Biochemist: The target is barstar, the inhibitor of the ribonuclease barnase, from Deinococcus humi: MTARDKHLRFDLDARVMTTEKEFHSEIAGKMSFPSSYGGGMNALFDVLTDLAWFDFDSLEVNIQNSIFLLVDEPPELRRTLQEVLNDVSQYWSQPLELGEAWDHPAIEFKVTYAAYQLDLL

The starting design is an 84-residue minibinder: MKKYLEFPSEEEKEEEKEFLEERGLSGYVEILKKVMQILEEEDDEEEIKEKIAEVIGEEKAKKVDLNFPQDLDVLSSVLYLLRQ

Here is the predicted structure of the unmutated complex.
């Protein structure tokens, strides 16, 4: 008998996410968001706290080359995005045990930022 | 520390150089390295701003937001200001 511990990992390259529009397009494609997803930070939070099309025990979003994330946008937008992603992590960290079909245990939803490229240049 | 545990390949290094050149970003690398060093060496916000002003000029340094949780966010903010 084997126990399964499903960890999903998505690597997003910030070099192609220098604008908000590019970010929404890239994450929607990589994480298979519903076709109704139109972008925007509220929609992003809603879809990332749902994820019903995946089966997982933990999830990581790794943002590669992260110095470029939204680099063509005002810094306030980058802060807003990071706050939304942190709120998503906070949501999943709280078990939902109401006796409903959408209940979940506490799940690690982690966003990581990688920036090794600057050190190499 | 925000580094990978292993060295990137020569192909990966060349891809980064091409990306930076295509985006017109090659000229900012040394400035960003200096700012990163300041952030690694200093803990005091006033000292950090003063040293950043020596690198990017006082007017731009005033606009740098140090209330980000990570040094990478500060670097991204500096890169934005340099490109204005």
């Amino acid at each position: 008998m084997t126990a399964r511990d499903k960890h999903l990992r998505f690597d997003l390259d910030a070099r192609v996410m220098t604008t908000e529009k590019e970010f929404h397009s890239e994450i929607a494609g990589k994480m298979s968001f519903p076709s109704s997803y139109g972008g925007g930070m509220n929609a992003l939070f809603d879809v990332l706290t749902d994820l019903a099309w995946f089966d997982f025990d933990s999830l990581e979003v790794n943002i590669q080359n992260s110095i470029f994330l939204l680099v063509d946008e005002p810094p306030e937008l980058r802060r807003t995005l990071q706050e939304v992603l942190n709120d998503v992590s906070q949501y999943w960290s709280q078990p939902l045990e109401l006796g409903e079909a959408w209940d979940h245990p506490a799940i690690e939803f982690k966003v990581t930022y990688a920036a090794y490229q600057l050190d190499l240049l | 520390m925000k580094k990978y545990l292993e060295f990137p390949s020569e192909e990966e290094k060349e891809e980064e150089k091409e990306f930076l050149e295509e985006r017109g970003l090659s000229g900012y690398v040394e400035i960003l390295k200096k700012v990163m060093q300041i952030l690694e060496e200093e803990d005091d916000e006033e000292e950090i701003k003063e040293k950043i002003a020596e690198v990017i000029g006082e007017e731009k340094a005033k606009k740098v937001d140090l209330n980000f949780p990570q040094d990478l966010d500060v670097l991204s903010s500096v890169l934005y200001l340099l490109r204005q």

Where do they meet?

Structural biologist: All structures and binding outcomes here are computed, not measured. The binder's helix 5 lies along target I67, F68, V71 and P75, with salt bridges to target D72 and R78. Helices 1 and 2 reach target R15, F68, L118 and L121, while binder loops meet target R79 and L120.

Biochemist: Do E15P and L20M together weaken or strengthen the grip?

Structural biologist: Neither; the predicted grip is essentially unchanged. In helix 1, methionine covers target F68 and L121 as leucine does, and proline only grazes target R15. The starting design remains the parent, our running best.

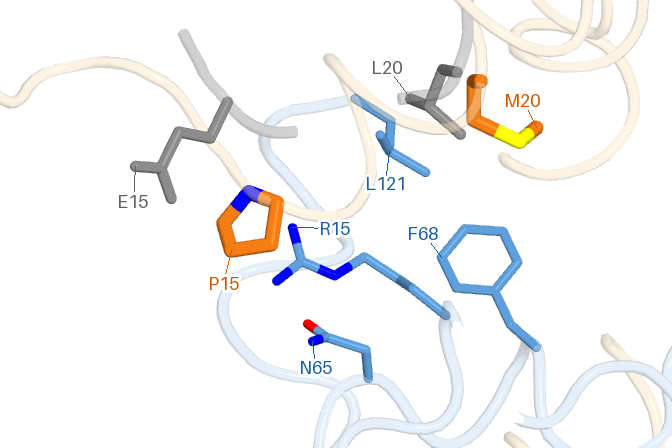
L20M and E15P near target R15, F68 and L121, with old side chains gray, new ones orange and target residues blue. Throughout, dashed lines are the polar contacts of just the one model drawn; the description keeps to bonds found in a majority of the models.

Biochemist: Gain, loss or no change from S77E?

Structural biologist: No real change is predicted. The helix 5 serine rests against target P75, whereas glutamate finds no steady partner, so that small contact seems dispensable.

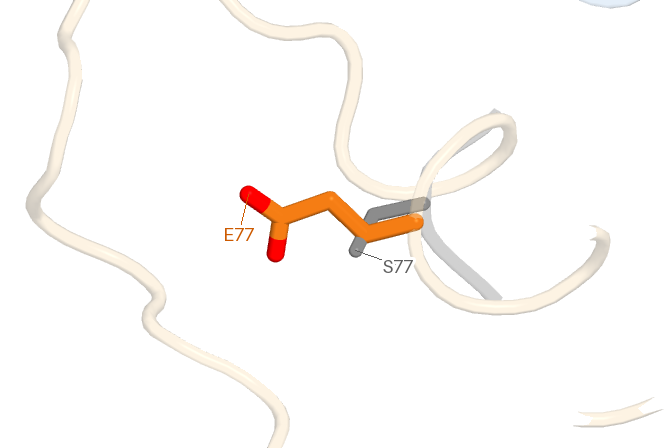
S77E, with the old binder laid onto the new pose.

Biochemist: True or false: a candidate with K17M and E30P would outperform the parent.

Structural biologist: False, they are expected to tie. Methionine in helix 1 makes fuller contact with target L121 than lysine does, to no evident benefit. Binder position 30 has no lasting contact either way.

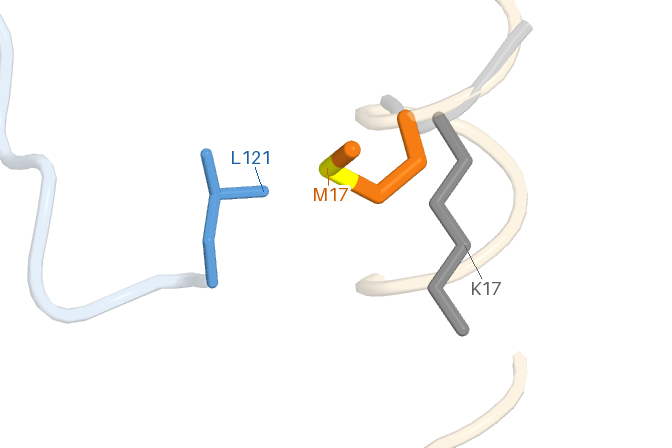
K17M beside target L121, with the old binder laid onto the new pose.

Biochemist: True or false: L72E would boost affinity.

Structural biologist: True, predicted affinity rises greatly. Leucine in helix 5 lies against target A115. Glutamate keeps that contact and adds a hydrogen bond to the backbone of target I67, probably satisfying a polar group that leucine cannot. Elsewhere, binder R23 gains a bond to the backbone of target R15, and binder K33 lets go of target L121. This candidate becomes the parent.

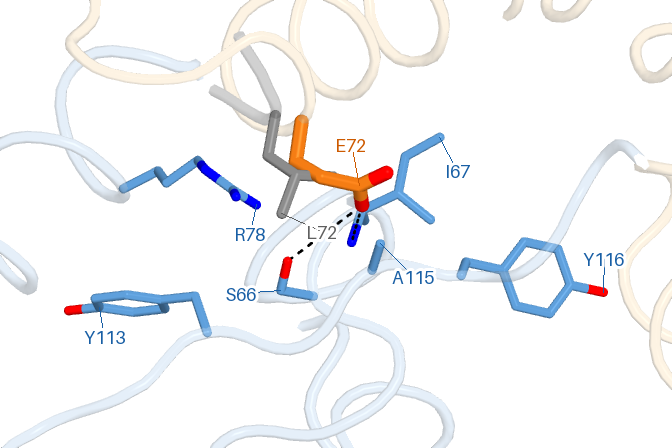
L72E among target S66, I67, R78, A115 and Y116.

Biochemist: Does P8L weaken or strengthen the grip?

Structural biologist: It strengthens the modelled grip. Both residues contact target L120 from a binder loop. Leucine may fit that hydrophobic neighbor better, or free the backbone from proline's constraint. P8L is carried forward.

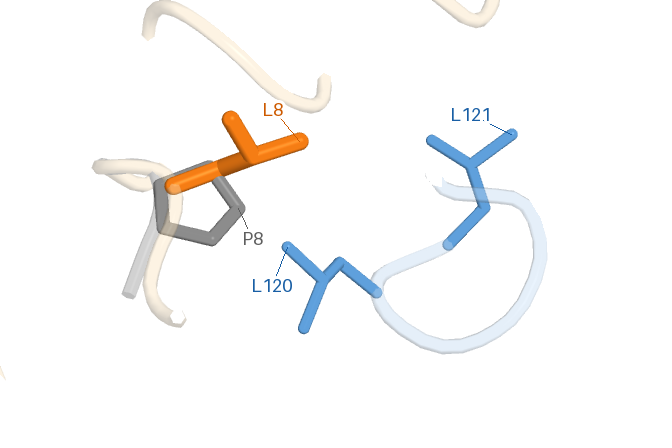
P8L near target L120 and L121.

Biochemist: Gain, loss or no change from L32M?

Structural biologist: A predicted loss. Either side chain in helix 2 meets target L118, so the contacts don't explain it. Perhaps the more flexible methionine costs more to hold still.

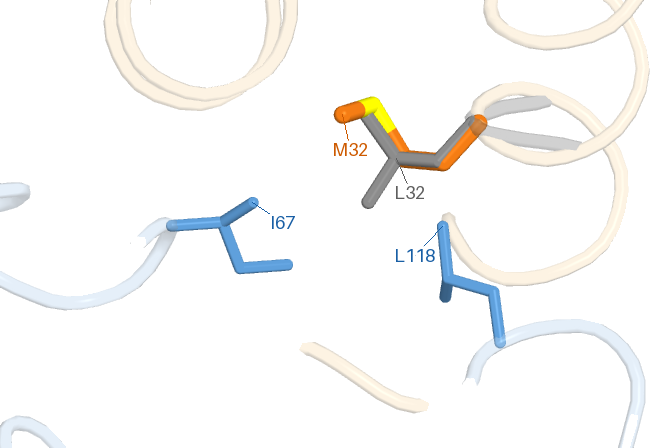
L32M near target I67 and L118.

Biochemist: True or false: K33R with F68Y would outperform the parent.

Structural biologist: False, it is expected to underperform. Arginine in helix 2 keeps the contact with target L118 and adds a bond to its backbone. However, the loop tyrosine retains only target R79, where phenylalanine also reaches P75, and binder E72 loses a hydrogen bond to the backbone of target Y116. Either mutation could be responsible.

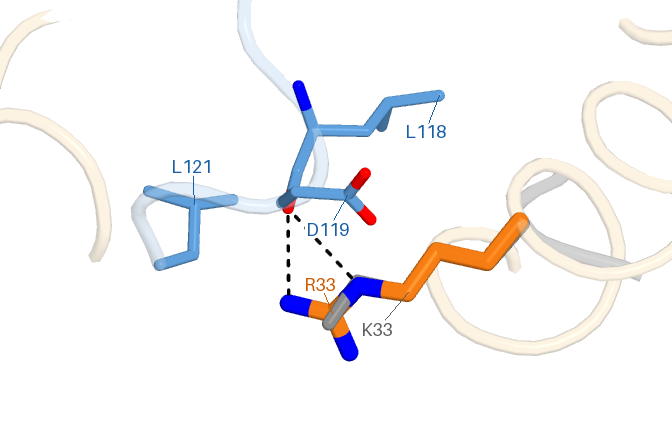
K33R near target L118, D119 and L121.

Biochemist: True or false: S77M with Y80A would boost affinity.

Structural biologist: False; computed affinity goes down. The helix 5 tyrosine spans target E73, P74 and P75, while alanine reaches V71 and P75. Methionine only brushes target P75, and binder N67 loses its backbone bond to target R79. I suspect the missing ring, since binder position 77 tolerates glutamate, but Y80A isn't isolated here.

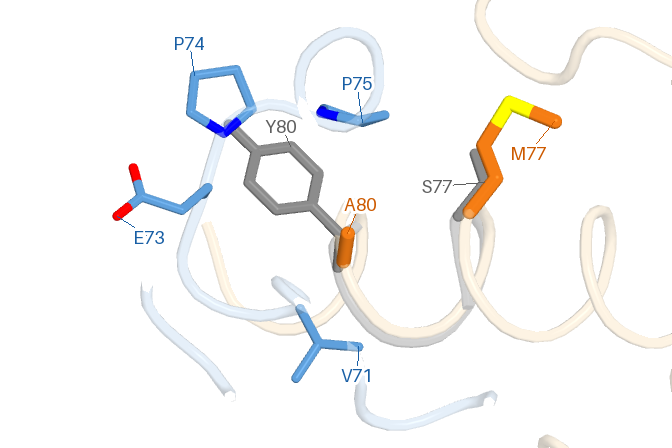
Y80A and S77M by target V71, E73, P74 and P75.

Biochemist: Do E6K and Q70L loosen or tighten the grip?

Structural biologist: They loosen it, by prediction. Both sit in binder loops. Position 6 skims target L120 before and after, and leucine adds a contact with target Y113, while binder S77 loses target P75. These changes offer no clear cause.

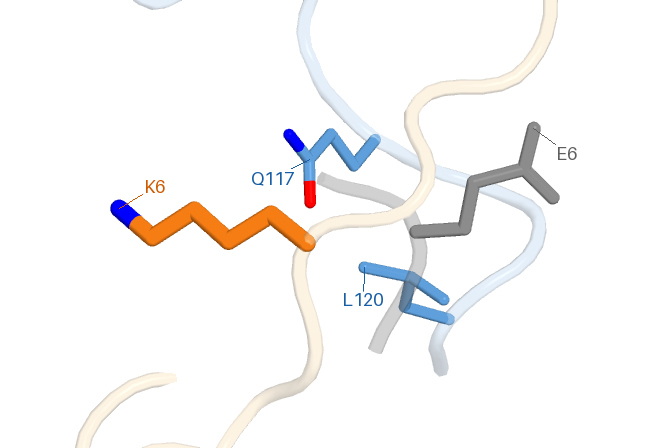
E6K near target Q117 and L120.

Biochemist: Gain, loss or no change from E16Y?

Structural biologist: A computed loss. The helix 1 glutamate forms a salt bridge with target R15 and a hydrogen bond with target Y116. Tyrosine gives up both and lies against target Q117 and L121. Binder E72 also loses its bonds to the backbone of target I67 and Y116. Added bulk seems a poor substitute for this polar network.

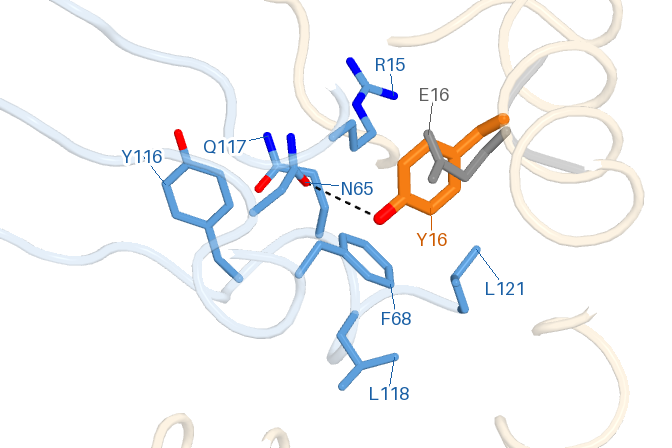
E16Y among target R15, Y116, Q117 and L121.

Biochemist: True or false: V29Y with L32W would outperform the parent.

Structural biologist: False, it is predicted to do far worse. In the parent's helix 2, leucine rests on target L118 and valine just reaches it. Two large rings may overcrowd that spot, but the candidate cannot be placed reliably, so its contacts are unknown.

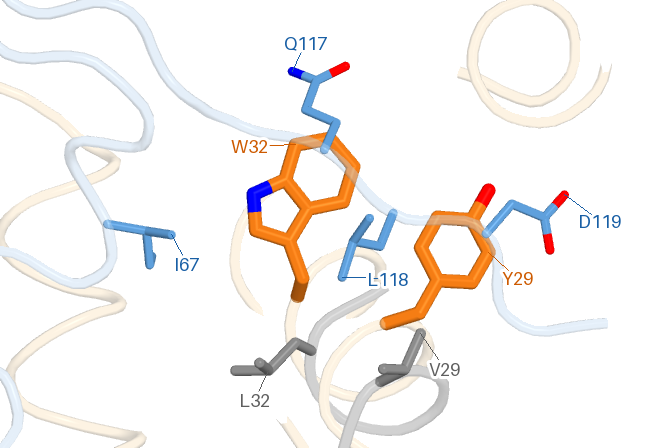
L32W and V29Y with target I67, Q117, L118 and D119.

Biochemist: True or false: L79D would boost affinity.

Structural biologist: False; predicted affinity falls steeply. The helix 5 leucine covers target F68 and V71. No trustworthy pose emerges with aspartate, but burying a charge against those hydrophobic side chains is probably costly.

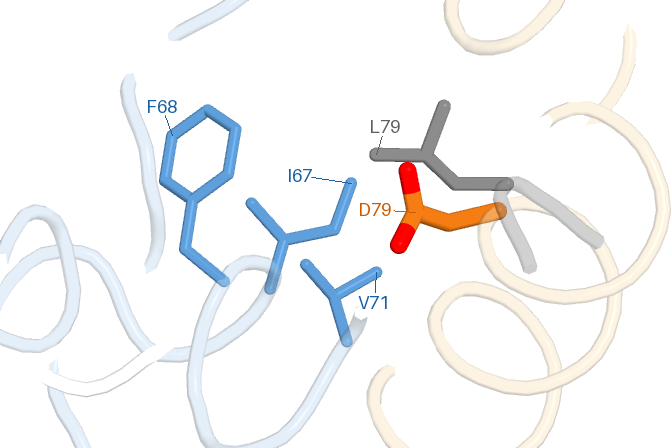
L79D laid onto the earlier design's pose, near target I67, F68 and V71.

Biochemist: Do E6Y and L81Y weaken or strengthen the grip?

Structural biologist: They strengthen the predicted grip. In helix 5, Y81 settles against target P75, where leucine has no steady contact. Binder Y6 grazes target Q117 as well as the L120 that glutamate skims. A ring against proline is a plausible benefit, though neither mutation can take sole credit. Both join the parent.

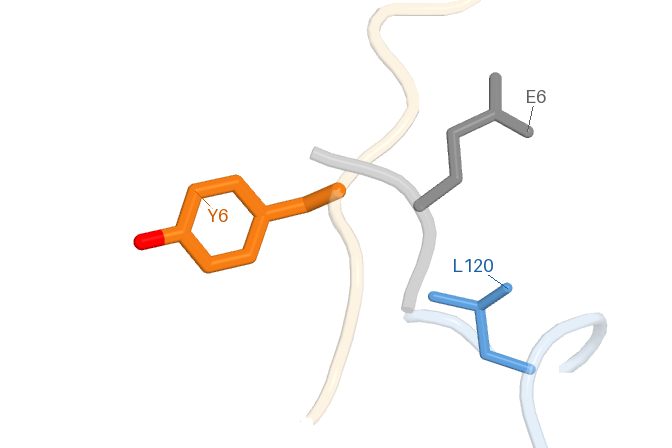
E6Y beside target L120.

Biochemist: Gain, loss or no change from Y4I with L20M?

Structural biologist: Essentially no change in modelled binding. Binder loop position 4 hardly reaches target Q117 with either residue. Methionine keeps leucine's contact with target Y116 and adds target F68, without apparent advantage.

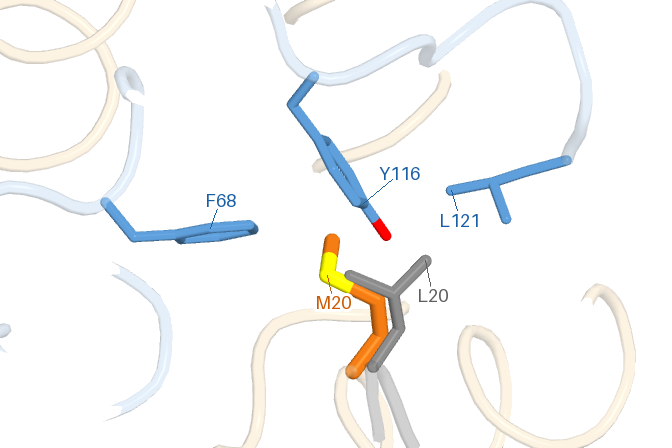
L20M near target F68, Y116 and L121.

Biochemist: True or false: L20I would outperform the parent.

Structural biologist: False, the prediction is a tie. Isoleucine keeps target Y116 and adds L121, while binder L79 loses target F68 and binder R83 gains a bond to the backbone of target V71. Binder position 20 seems to accept similarly sized hydrophobic residues.

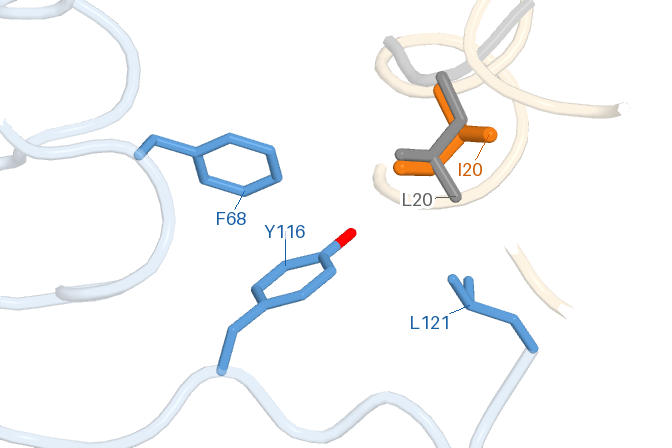
L20I near target F68, Y116 and L121.

Biochemist: True or false: V29I with E47K would boost affinity.

Structural biologist: False; computed affinity stays about level. Isoleucine contacts target L118 and L121, where valine only brushes L118. Position 47, in binder helix 3, has no steady target partner with either charge. Extra contact need not improve a design.

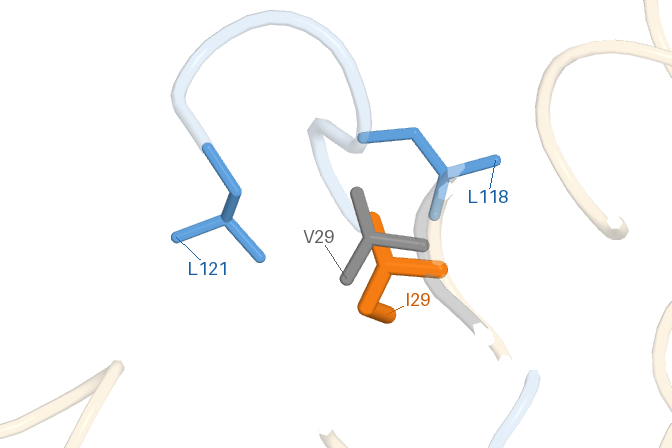
V29I near target L118 and L121.

Biochemist: Do Q70I and L79R weaken or strengthen the grip?

Structural biologist: They greatly weaken the predicted grip. Arginine keeps target V71 and forms a salt bridge with target D72, but loses target F68. Isoleucine gives up glutamine's faint touch on target Y113. Binder Y28 picks up target F68 and V71, yet binder F19 leaves target F68, and binder D65 and N67 both release target R79. Together with L79D, this suggests that either charge suits binder position 79 poorly, though Q70I may contribute.

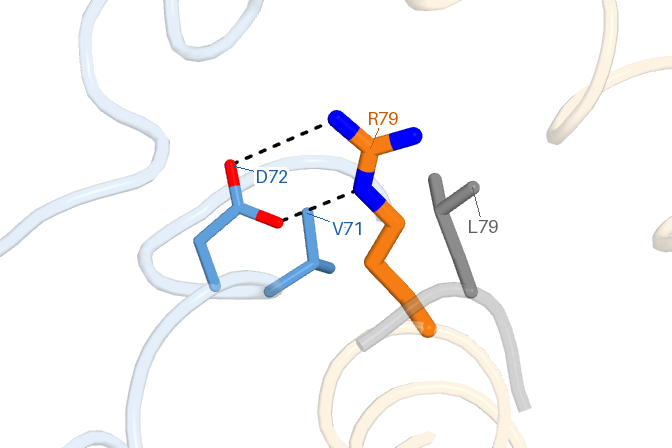
L79R near target V71 and D72, with the old binder laid onto the new pose.

Biochemist: Which candidate is best overall?

Structural biologist: The one carrying E6Y, P8L, L72E and L81Y. It is predicted to bind far better than the start, with a confidently modelled interface: MKKYLYFLSEEEKEEEKEFLEERGLSGYVEILKKVMQILEEEDDEEEIKEKIAEVIGEEKAKKVDLNFPQDEDVLSSVLYYLRQ

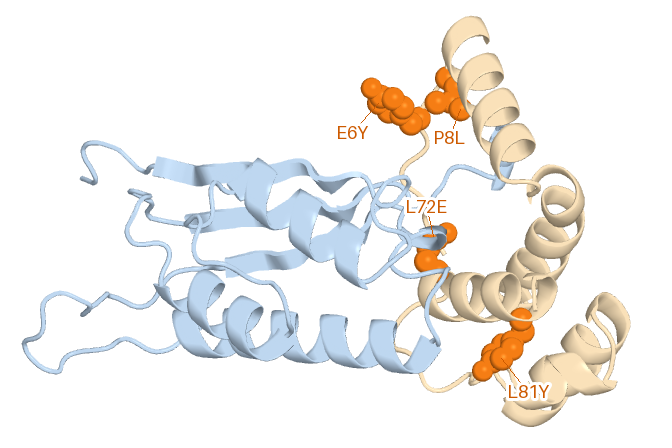
The final complex, target pale blue and binder pale orange, with E6Y, P8L, L72E and L81Y as orange spheres.

Biochemist: What does this target want from a binder?

Structural biologist: The predictions favor a helix 5 that combines hydrophobic cover with well-placed polar groups. Binder E72 gives the largest gain, and in the final design it hydrogen-bonds to target S66 and the backbone of I67. Binder L79 covers target F68 and V71, and binder Y80 and Y81 meet target P75, though those rings are judged only in paired mutations, Y81 alongside Y6.

Beyond that helix, they favor glutamate at binder position 16 for target R15 and Y116, and leucines at binder positions 8 and 32 for target L120 and L118. Salt bridges from binder D65, D73 and R83 to target R79, R78 and D72 persist, but no mutation tests them.

The predictions argue against a charge at binder position 79, large rings at 29 and 32 together, and trading the polar bonds at 16 for bulk. Modest hydrophobic swaps at binder positions 20 and 29 appear tolerated but offer no expected gain.